Biochemist: The target is a DUF6593 domain-containing protein from Exidia glandulosa HHB12029: MELAFTGCGPLNAVVASKNDEISYSIRTAYSLSKMSTTISHTRDGGRVALIEWPAFGPNLLTLGEERVSPSSSSTSSSSSIRVGTYLKRETWYSNSRSFEYDGTLYTWVDVPFKSLRLVADGEKVPIAVLTECPFKKTRLSISTEGLVSVNSDTILVTALIMLHKRRQRRKKRHAASGGGP

The starting design is a 63-residue minibinder: MTKEELIKYARFLIQYGYYKKYFSGKEKEKYEKILDKLVKENNLEGLLNLVDYLEDKIEEKQN

Predicted starting complex, target first:
Amino acid sequence: MELAFTGCGPLNAVVASKNDEISYSIRTAYSLSKMSTTISHTRDGGRVALIEWPAFGPNLLTLGEERVSPSSSSTSSSSSIRVGTYLKRETWYSNSRSFEYDGTLYTWVDVPFKSLRLVADGEKVPIAVLTECPFKKTRLSISTEGLVSVNSDTILVTALIMLHKRRQRRKKRHAASGGGP
Amino acid sequence: MTKEELIKYARFLIQYGYYKKYFSGKEKEKYEKILDKLVKENNLEGLLNLVDYLEDKIEEKQN
Repeated sequence: MELAFTGCGPLNAVVASKNDEISYSIRTAYSLSKMSTTISHTRDGGRVALIEWPAFGPNLLTLGEERVSPSSSSTSSSSSIRVGTYLKRETWYSNSRSFEYDGTLYTWVDVPFKSLRLVADGEKVPIAVLTECPFKKTRLSISTEGLVSVNSDTILVTALIMLHKRRQRRKKRHAASGGGP
Repeated sequence: MTKEELIKYARFLIQYGYYKKYFSGKEKEKYEKILDKLVKENNLEGLLNLVDYLEDKIEEKQN
């Protein structure tokens, strides 16, 4: 599955497959000293996630908006979690982050000048790849294994956080290196 | 932020994390040594990585 980002940046975009079979709306609004990013399915407007980026204090992630579902698993995702707890960074010298899904650890591998790659613990072949190109749309590639073992919602949410943090780091690097006022 | 502002911010994060008891005295000493080495080596990429890491560790422990 290939998803392309269309918009002004990762936090204000439409992310869609080639045939629009899967489509997400990513919108960011300001309220009360914070930014709030909502990720939704474009078709039905169902919320996938809410990310709160306050000026001070922890960044918060709320996964899902529960469908009315009798499934017991759907009731376990109602509360917010800290972004840094959900996408955990293990070492100071690496930008890679990990999350757990269904008892398996997944790592977004962040190597400078390379695409972001999602790998399951103990595996080398990525289940998702996020690629920025200078003159092309940003693309998120998800393997069949990624869709089965995880899902496109979780992979997109985690990819978006990784991309946002990478871009913020690039801005800080530019400012700190004397490249701009 | 300038590089100098990033260095000051990293020192603040280490001191704050220790003051709030998010970091042990051994962790504080470790992070200060890493920061001093990064400054001496003029390693901007390492500095950015350390700042992001310290922010994450503090975020994990805040109420």

Where do they meet?

Structural biologist: Mostly along the binder's third helix. It lies against a target helix bearing Lys165, Arg169, Lys172, Arg173 and Ala176, and reaches target loops around Trp92 and Pro58, as well as Arg82. Every structure and binding verdict here comes from computation, not experiment.

Biochemist: The first step is L44A. Binder Leu44, in helix 3, rests against target Ala176 and Ser177. Is binding lost?

Structural biologist: Yes, predicted binding declines, so the starting design remains our baseline, the best so far. Alanine holds no steady target contact. Binder Asp56 gains a salt bridge to target Arg89 and binder Glu59 a hydrogen bond to target Asn59, but binder Asn49 loses its bond to target Asn95. Alanine is probably too short to fill leucine's place.

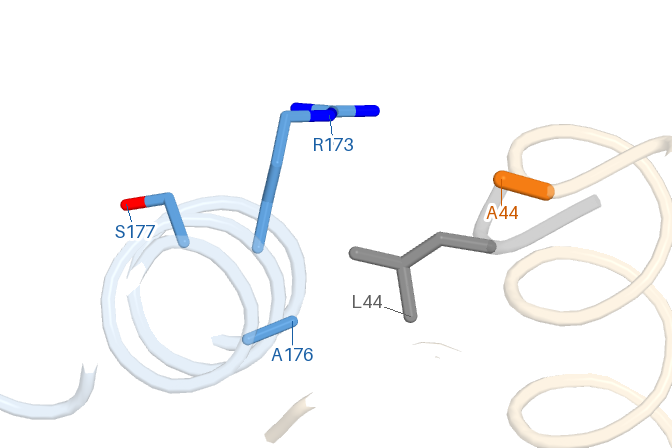
L44A beside target Arg173, Ala176 and Ser177, with the old side chain gray, the new one orange and target residues blue. These views use one predicted model apiece and draw its polar contacts as dashes; some don't hold up in repeat predictions, and the text doesn't count them.

Biochemist: Binder Lys3, in helix 1, only grazes target Ala176. Should I expect K3E to leave binding intact, or change it?

Structural biologist: Leave it intact, by the prediction. Glutamate makes the same glancing contact, which suggests that charge matters little at this fringe position. The baseline keeps Lys3.

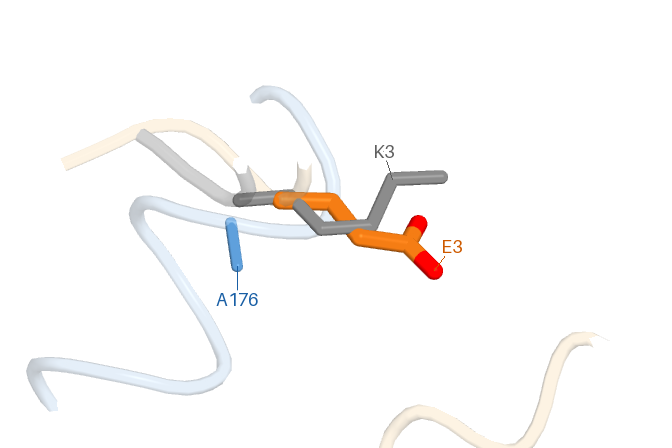
K3E beside target Ala176.

Biochemist: Binder Lys61, late in helix 3, just brushes target Arg82. Does the K61D variant outperform the baseline?

Structural biologist: No, it is predicted to underperform and is dropped. The Asp61 backbone hydrogen-bonds to target Thr85, but binder Glu59 loses its bond to the backbone of target Asn59. That may be a poor exchange.

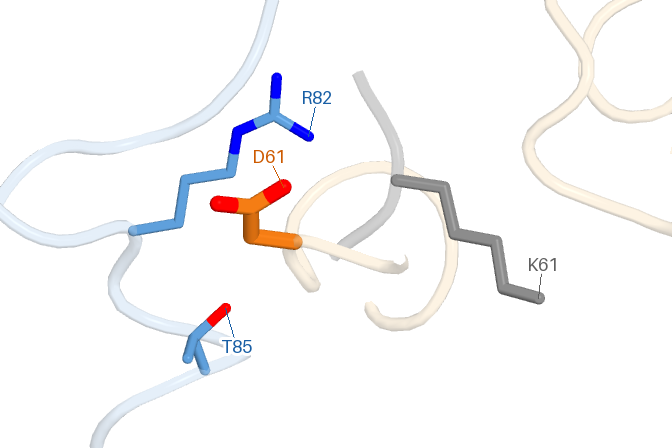
K61D beside target Arg82 and Thr85.

Biochemist: Next door, binder Glu60 hydrogen-bonds through its backbone to target Arg82. Is binding lost with E60Y?

Structural biologist: Yes, computed binding declines, and the baseline stands. Tyrosine leans against target Thr85, but the Arg82 bond is gone. A bulky, neutral ring may suit the arginine's surroundings less well than an acid does.

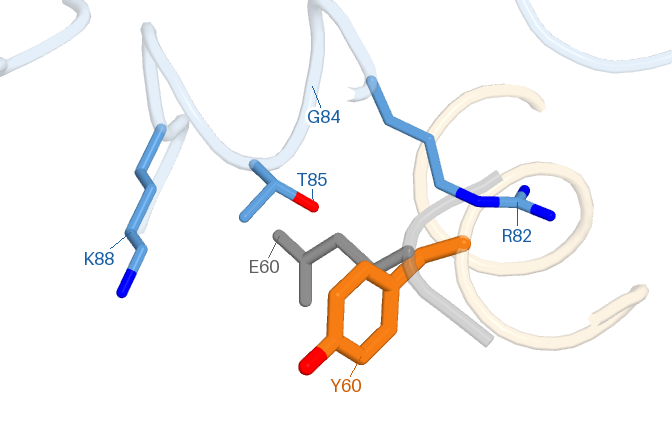
E60Y among target Arg82, Gly84, Thr85 and Lys88.

Biochemist: E60D replaces that same glutamate, with its backbone bond to target Arg82. Should I expect binding to hold or change?

Structural biologist: Expect a change for the better, and E60D joins the baseline. Asp60 keeps the bond and also nestles against target Gly84. Binder Asp56 gains a salt bridge to target Lys165, while binder Glu59 adds packing and a hydrogen bond with target Asn59. The shorter acid probably lets this end of the helix settle more snugly without giving up its charge.

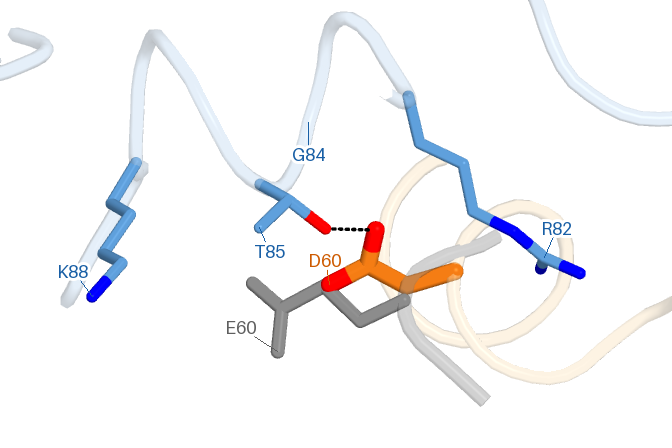
E60D among target Arg82, Gly84, Thr85 and Lys88.

Biochemist: Back to binder Leu44, against target Ala176 and Ser177. Does L44V outperform the new baseline?

Structural biologist: No, it underperforms by a wide margin in the model, so leucine stays. Valine only skims Ala176. As with alanine, the likely trouble is reach: a hydrophobic side chain helps little if it cannot span the gap.

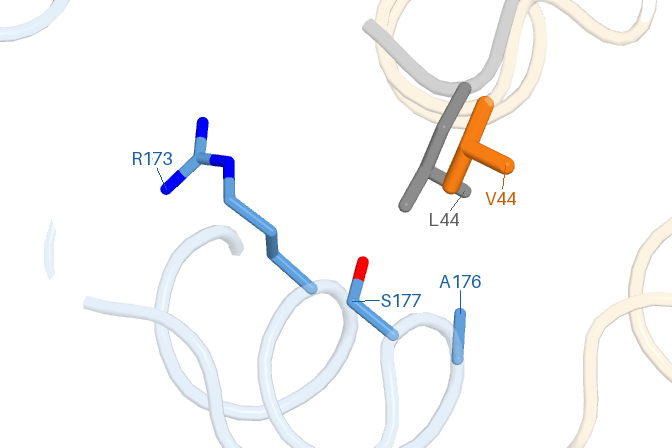
L44V beside target Arg173, Ala176 and Ser177.

Biochemist: One helical turn along, binder Leu48 lies against target Lys172 and Arg173. Is binding lost with L48Q?

Structural biologist: Yes, predicted binding falls steeply, and the replacement is discarded. The binder cannot be placed reliably, so there are no new contacts to describe. Lysine and arginine carry their charges on long hydrocarbon stems, and I infer that leucine covers those better than polar glutamine can.

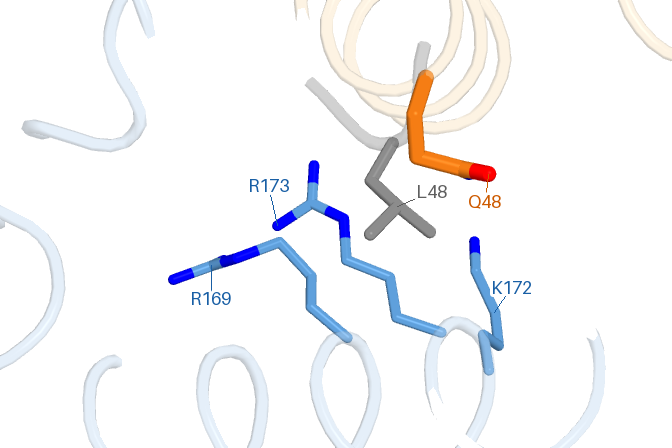
L48Q with target Arg169, Lys172 and Arg173.

Biochemist: Binder Leu6, in helix 1, has only marginal contact with target Ala176. Should I expect L6I to leave binding intact, or change it?

Structural biologist: Change it, much for the worse, according to the prediction. Leu6 stays. Isoleucine sits more firmly against Ala176, but binder Leu44 loses contact with target Ser177. Branching close to the backbone might disturb the neighboring packing, though the contacts hardly explain so large a drop.

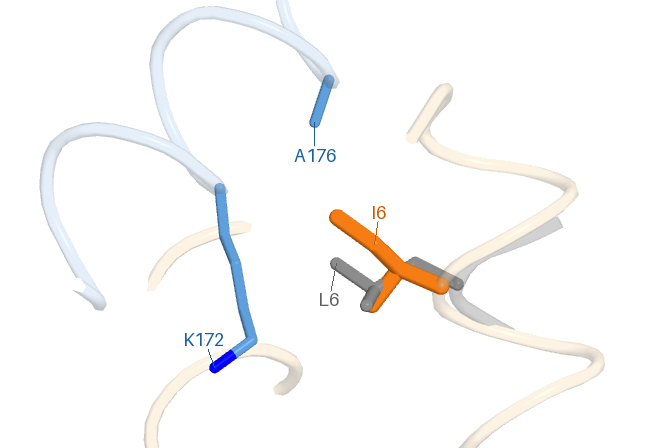
L6I beside target Lys172 and Ala176.

Biochemist: Gln62, in the binder's tail, makes a backbone hydrogen bond to target Arg82. Does Q62S outperform the baseline?

Structural biologist: No, they are predicted to perform alike, and Gln62 is retained. Serine makes the same bond, presumably because a main-chain interaction here asks little of the side chain.

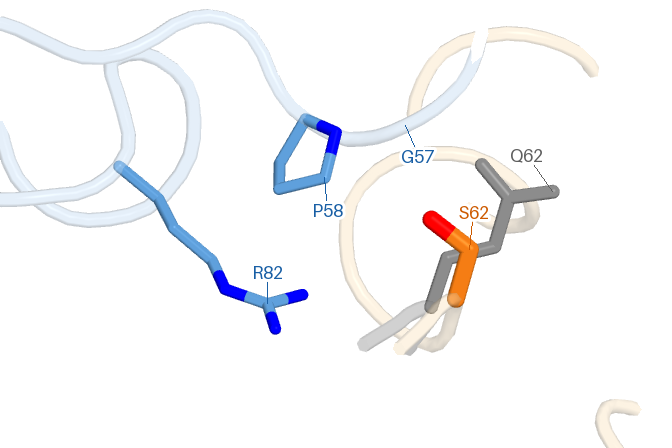
Q62S near target Gly57, Pro58 and Arg82.

Biochemist: L6F puts an aromatic ring where binder Leu6 grazes target Ala176. Is binding lost?

Structural biologist: Yes, modelled binding declines, leaving the baseline unchanged. Phenylalanine reaches target Lys172 as well as Ala176, but binder Asp56 loses its salt bridge to target Lys165. Both replacements at this position add local contact while losing one elsewhere, so they may shift how the binder sits.

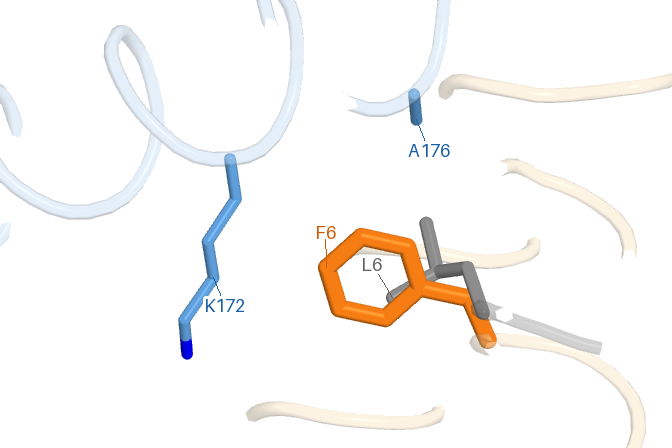
L6F beside target Lys172 and Ala176.

Biochemist: Binder Asp60 touches target Gly84 and bonds through its backbone to target Arg82. Should I expect D60G to preserve binding or change it?

Structural biologist: Expect a large change for the worse, so Asp60 remains. Glycine keeps only a faint contact with Arg82. Even a backbone bond can depend on the side chain: glycine probably loosens the helix end, besides removing the charge and the Gly84 contact.

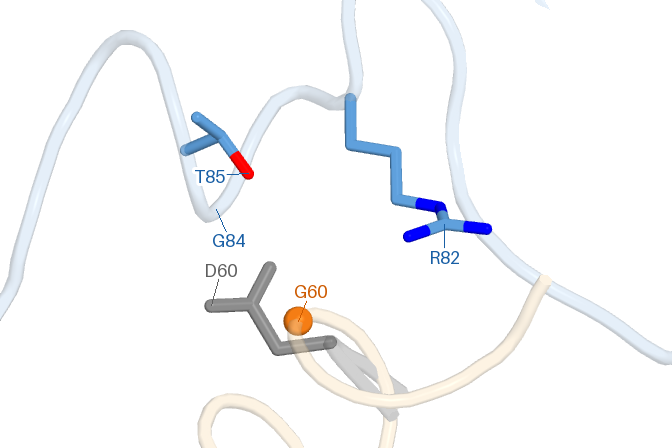
D60G among target Arg82, Gly84 and Thr85.

Biochemist: Binder Glu59, in helix 3, lies against target Pro58 and Asn59 and hydrogen-bonds to that asparagine's side chain and backbone. Its own backbone bonds to target Arg82. Does E59H outperform the baseline?

Structural biologist: No, their computed binding is alike, so histidine isn't adopted. It swaps those contacts for a hydrogen bond to the backbone of target Gly57, and binder Asp60 comes away from target Gly84. The target loop seems to accept different polar partners.

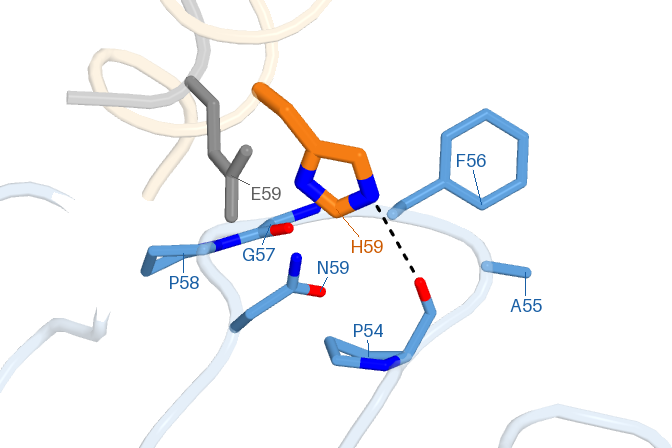
E59H beside the target stretch from Pro54 to Asn59.

Biochemist: Binder Leu50, in helix 3, sits against target Trp92. Is binding lost with L50R?

Structural biologist: Yes, it declines sharply in the prediction, and no dependable bound arrangement emerges. We keep leucine. Binder Ile34, Leu38, Leu50 and Tyr53 form a hydrophobic patch for that tryptophan, and a charge buried there would probably be costly.

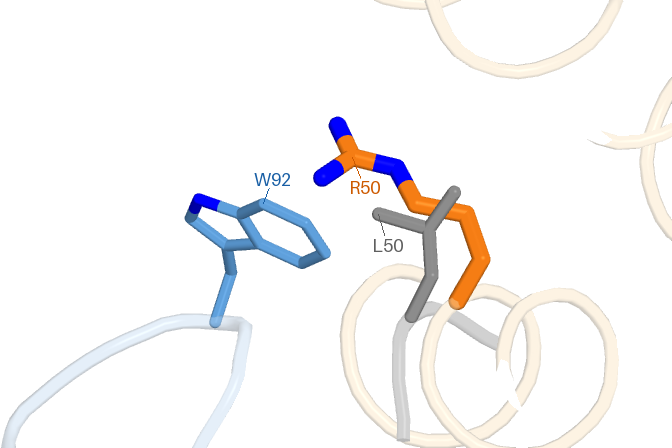
L50R with target Trp92.

Biochemist: Binder Glu45, early in helix 3, forms a salt bridge with target Arg173. Should I expect E45R to leave binding intact, or change it?

Structural biologist: Change it, greatly for the worse. The model finds no trustworthy placement, and Glu45 stays. The reversal likely turns attraction into repulsion beside a strongly positive target helix.

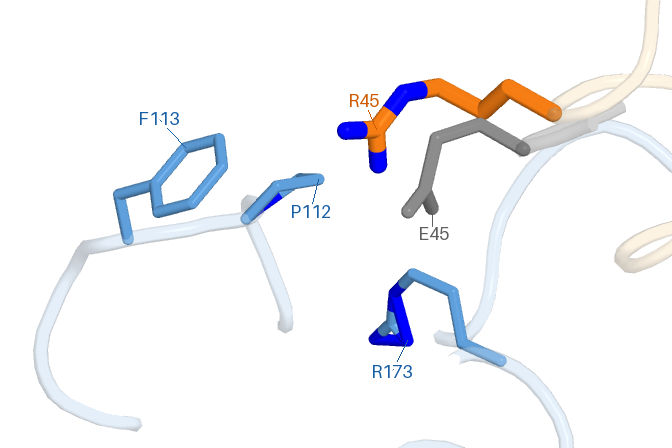
E45R with target Pro112, Phe113 and Arg173.

Biochemist: E59R also reverses a charge, where binder Glu59 engages target Pro58, Asn59 and Arg82. Does this variant outperform the baseline?

Structural biologist: Yes, it is predicted to outperform, and E59R is carried forward with E60D. Arginine hydrogen-bonds to the backbones of target Pro54 and Gly57 and lies along Gly57 and Pro58. Its length and hydrogen-bond donors probably suit those backbone carbonyls, whereas the shorter histidine bonds only to Gly57. Local partners seem to matter more here than the site's overall positive charge.

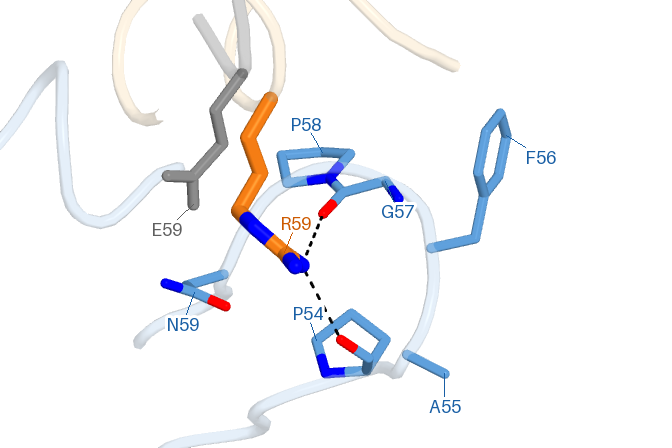
E59R beside the target stretch from Pro54 to Asn59.

Biochemist: L44F enlarges binder Leu44, the residue against target Ala176 and Ser177. Is binding lost in this step?

Structural biologist: Yes, predicted binding declines, so Leu44 is kept. Phenylalanine contacts Ala176 but not Ser177, and binder Asn49 loses its interactions with target Tyr93 and Asn95. With smaller and larger residues both faring worse, this spot appears to need leucine's shape.

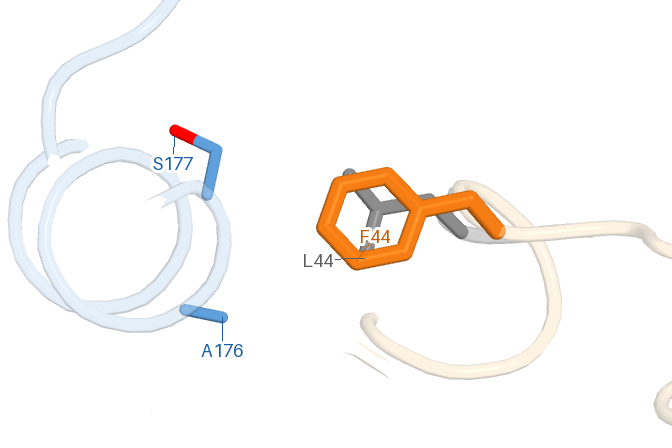
L44F beside target Ala176 and Ser177.

Biochemist: L50I swaps binder Leu50, against target Trp92, for its isomer. Should I expect binding to stay intact or change?

Structural biologist: Expect it to stay intact; the baseline keeps Leu50. Isoleucine still meets Trp92. Set beside the arginine result, that suggests hydrophobic character matters more here than exact branching.

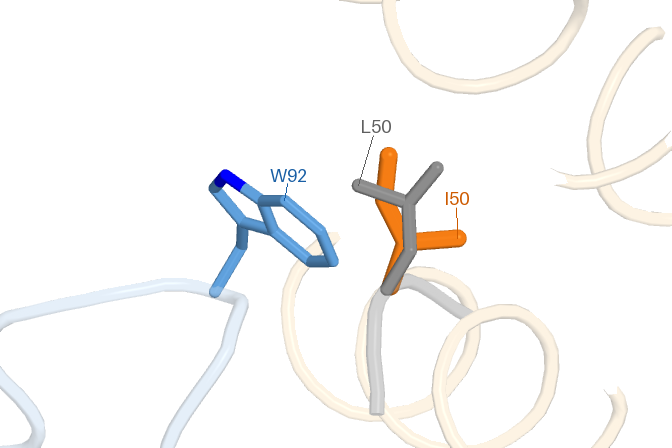
L50I with target Trp92.

Biochemist: L48V shortens binder Leu48, which lies against target Lys172 and Arg173. Does it outperform the baseline?

Structural biologist: Yes, it outperforms in the model and becomes the baseline. Valine keeps those contacts and adds target Arg169, while binder Asp52 gains a salt bridge to target Lys165. Binder Glu45 loses its bridge to target Arg173, and binder Asn49 its contacts with target Tyr93. A smaller nonpolar residue may let the helices fit together better. Since the Glu45 bridge appears dispensable here, repulsion looks the likelier problem with E45R.

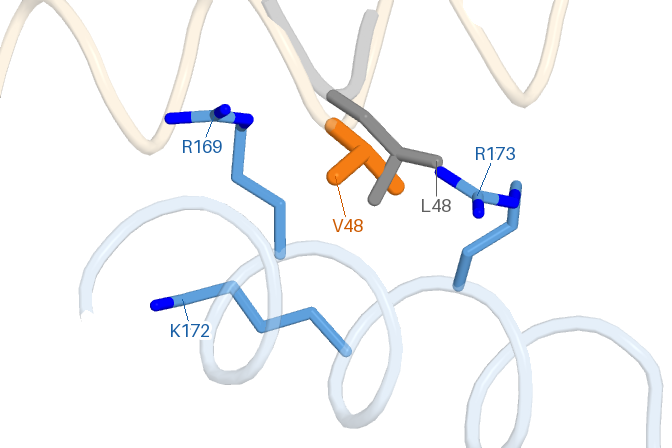
L48V with target Arg169, Lys172 and Arg173.

Biochemist: Which design is best overall?

Structural biologist: L48V+E59R+D60, with that aspartate coming from E60D. Its interface is confidently modelled, and its predicted binding is far better than the starting design's. The sequence is: MTKEELIKYARFLIQYGYYKKYFSGKEKEKYEKILDKLVKENNLEGLVNLVDYLEDKIRDKQN

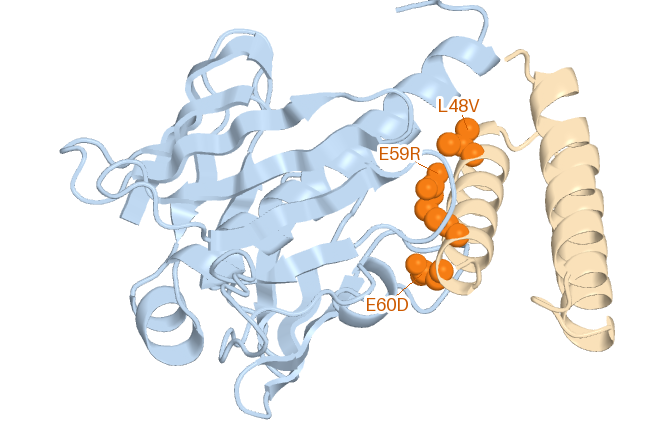
The whole final complex, with the target pale blue, the binder pale orange and the side chains changed by L48V+E59R+E60D as orange spheres.

Biochemist: So what does this target want from a binder?

Structural biologist: The predictions favor a helix combining fitted nonpolar side chains with well-placed acids. Against the target helix, they favor leucine at binder position 44 and valine at 48. Target Trp92 is met by binder Ile34, Leu38, Tyr53 and Leu50, with isoleucine tolerated at 50. Binder Asp52, Glu55 and Asp56 form salt bridges among target Arg89, Arg97, Lys165, Arg169 and Lys172, although no step tests those acids directly. Toward the helix end, the favored residues are arginine at 59, to reach the target backbone, and aspartate at 60, beside target Arg82 and Gly84.

Biochemist: And what should a designer avoid?

Structural biologist: On the binder, the predictions disfavor arginine at 45 or 50, glutamine at 48, glycine or tyrosine at 60, and aspartate at 61. They also argue against shrinking or enlarging Leu44, and for leaving Leu6 alone, since extra contact there comes with weaker predicted binding.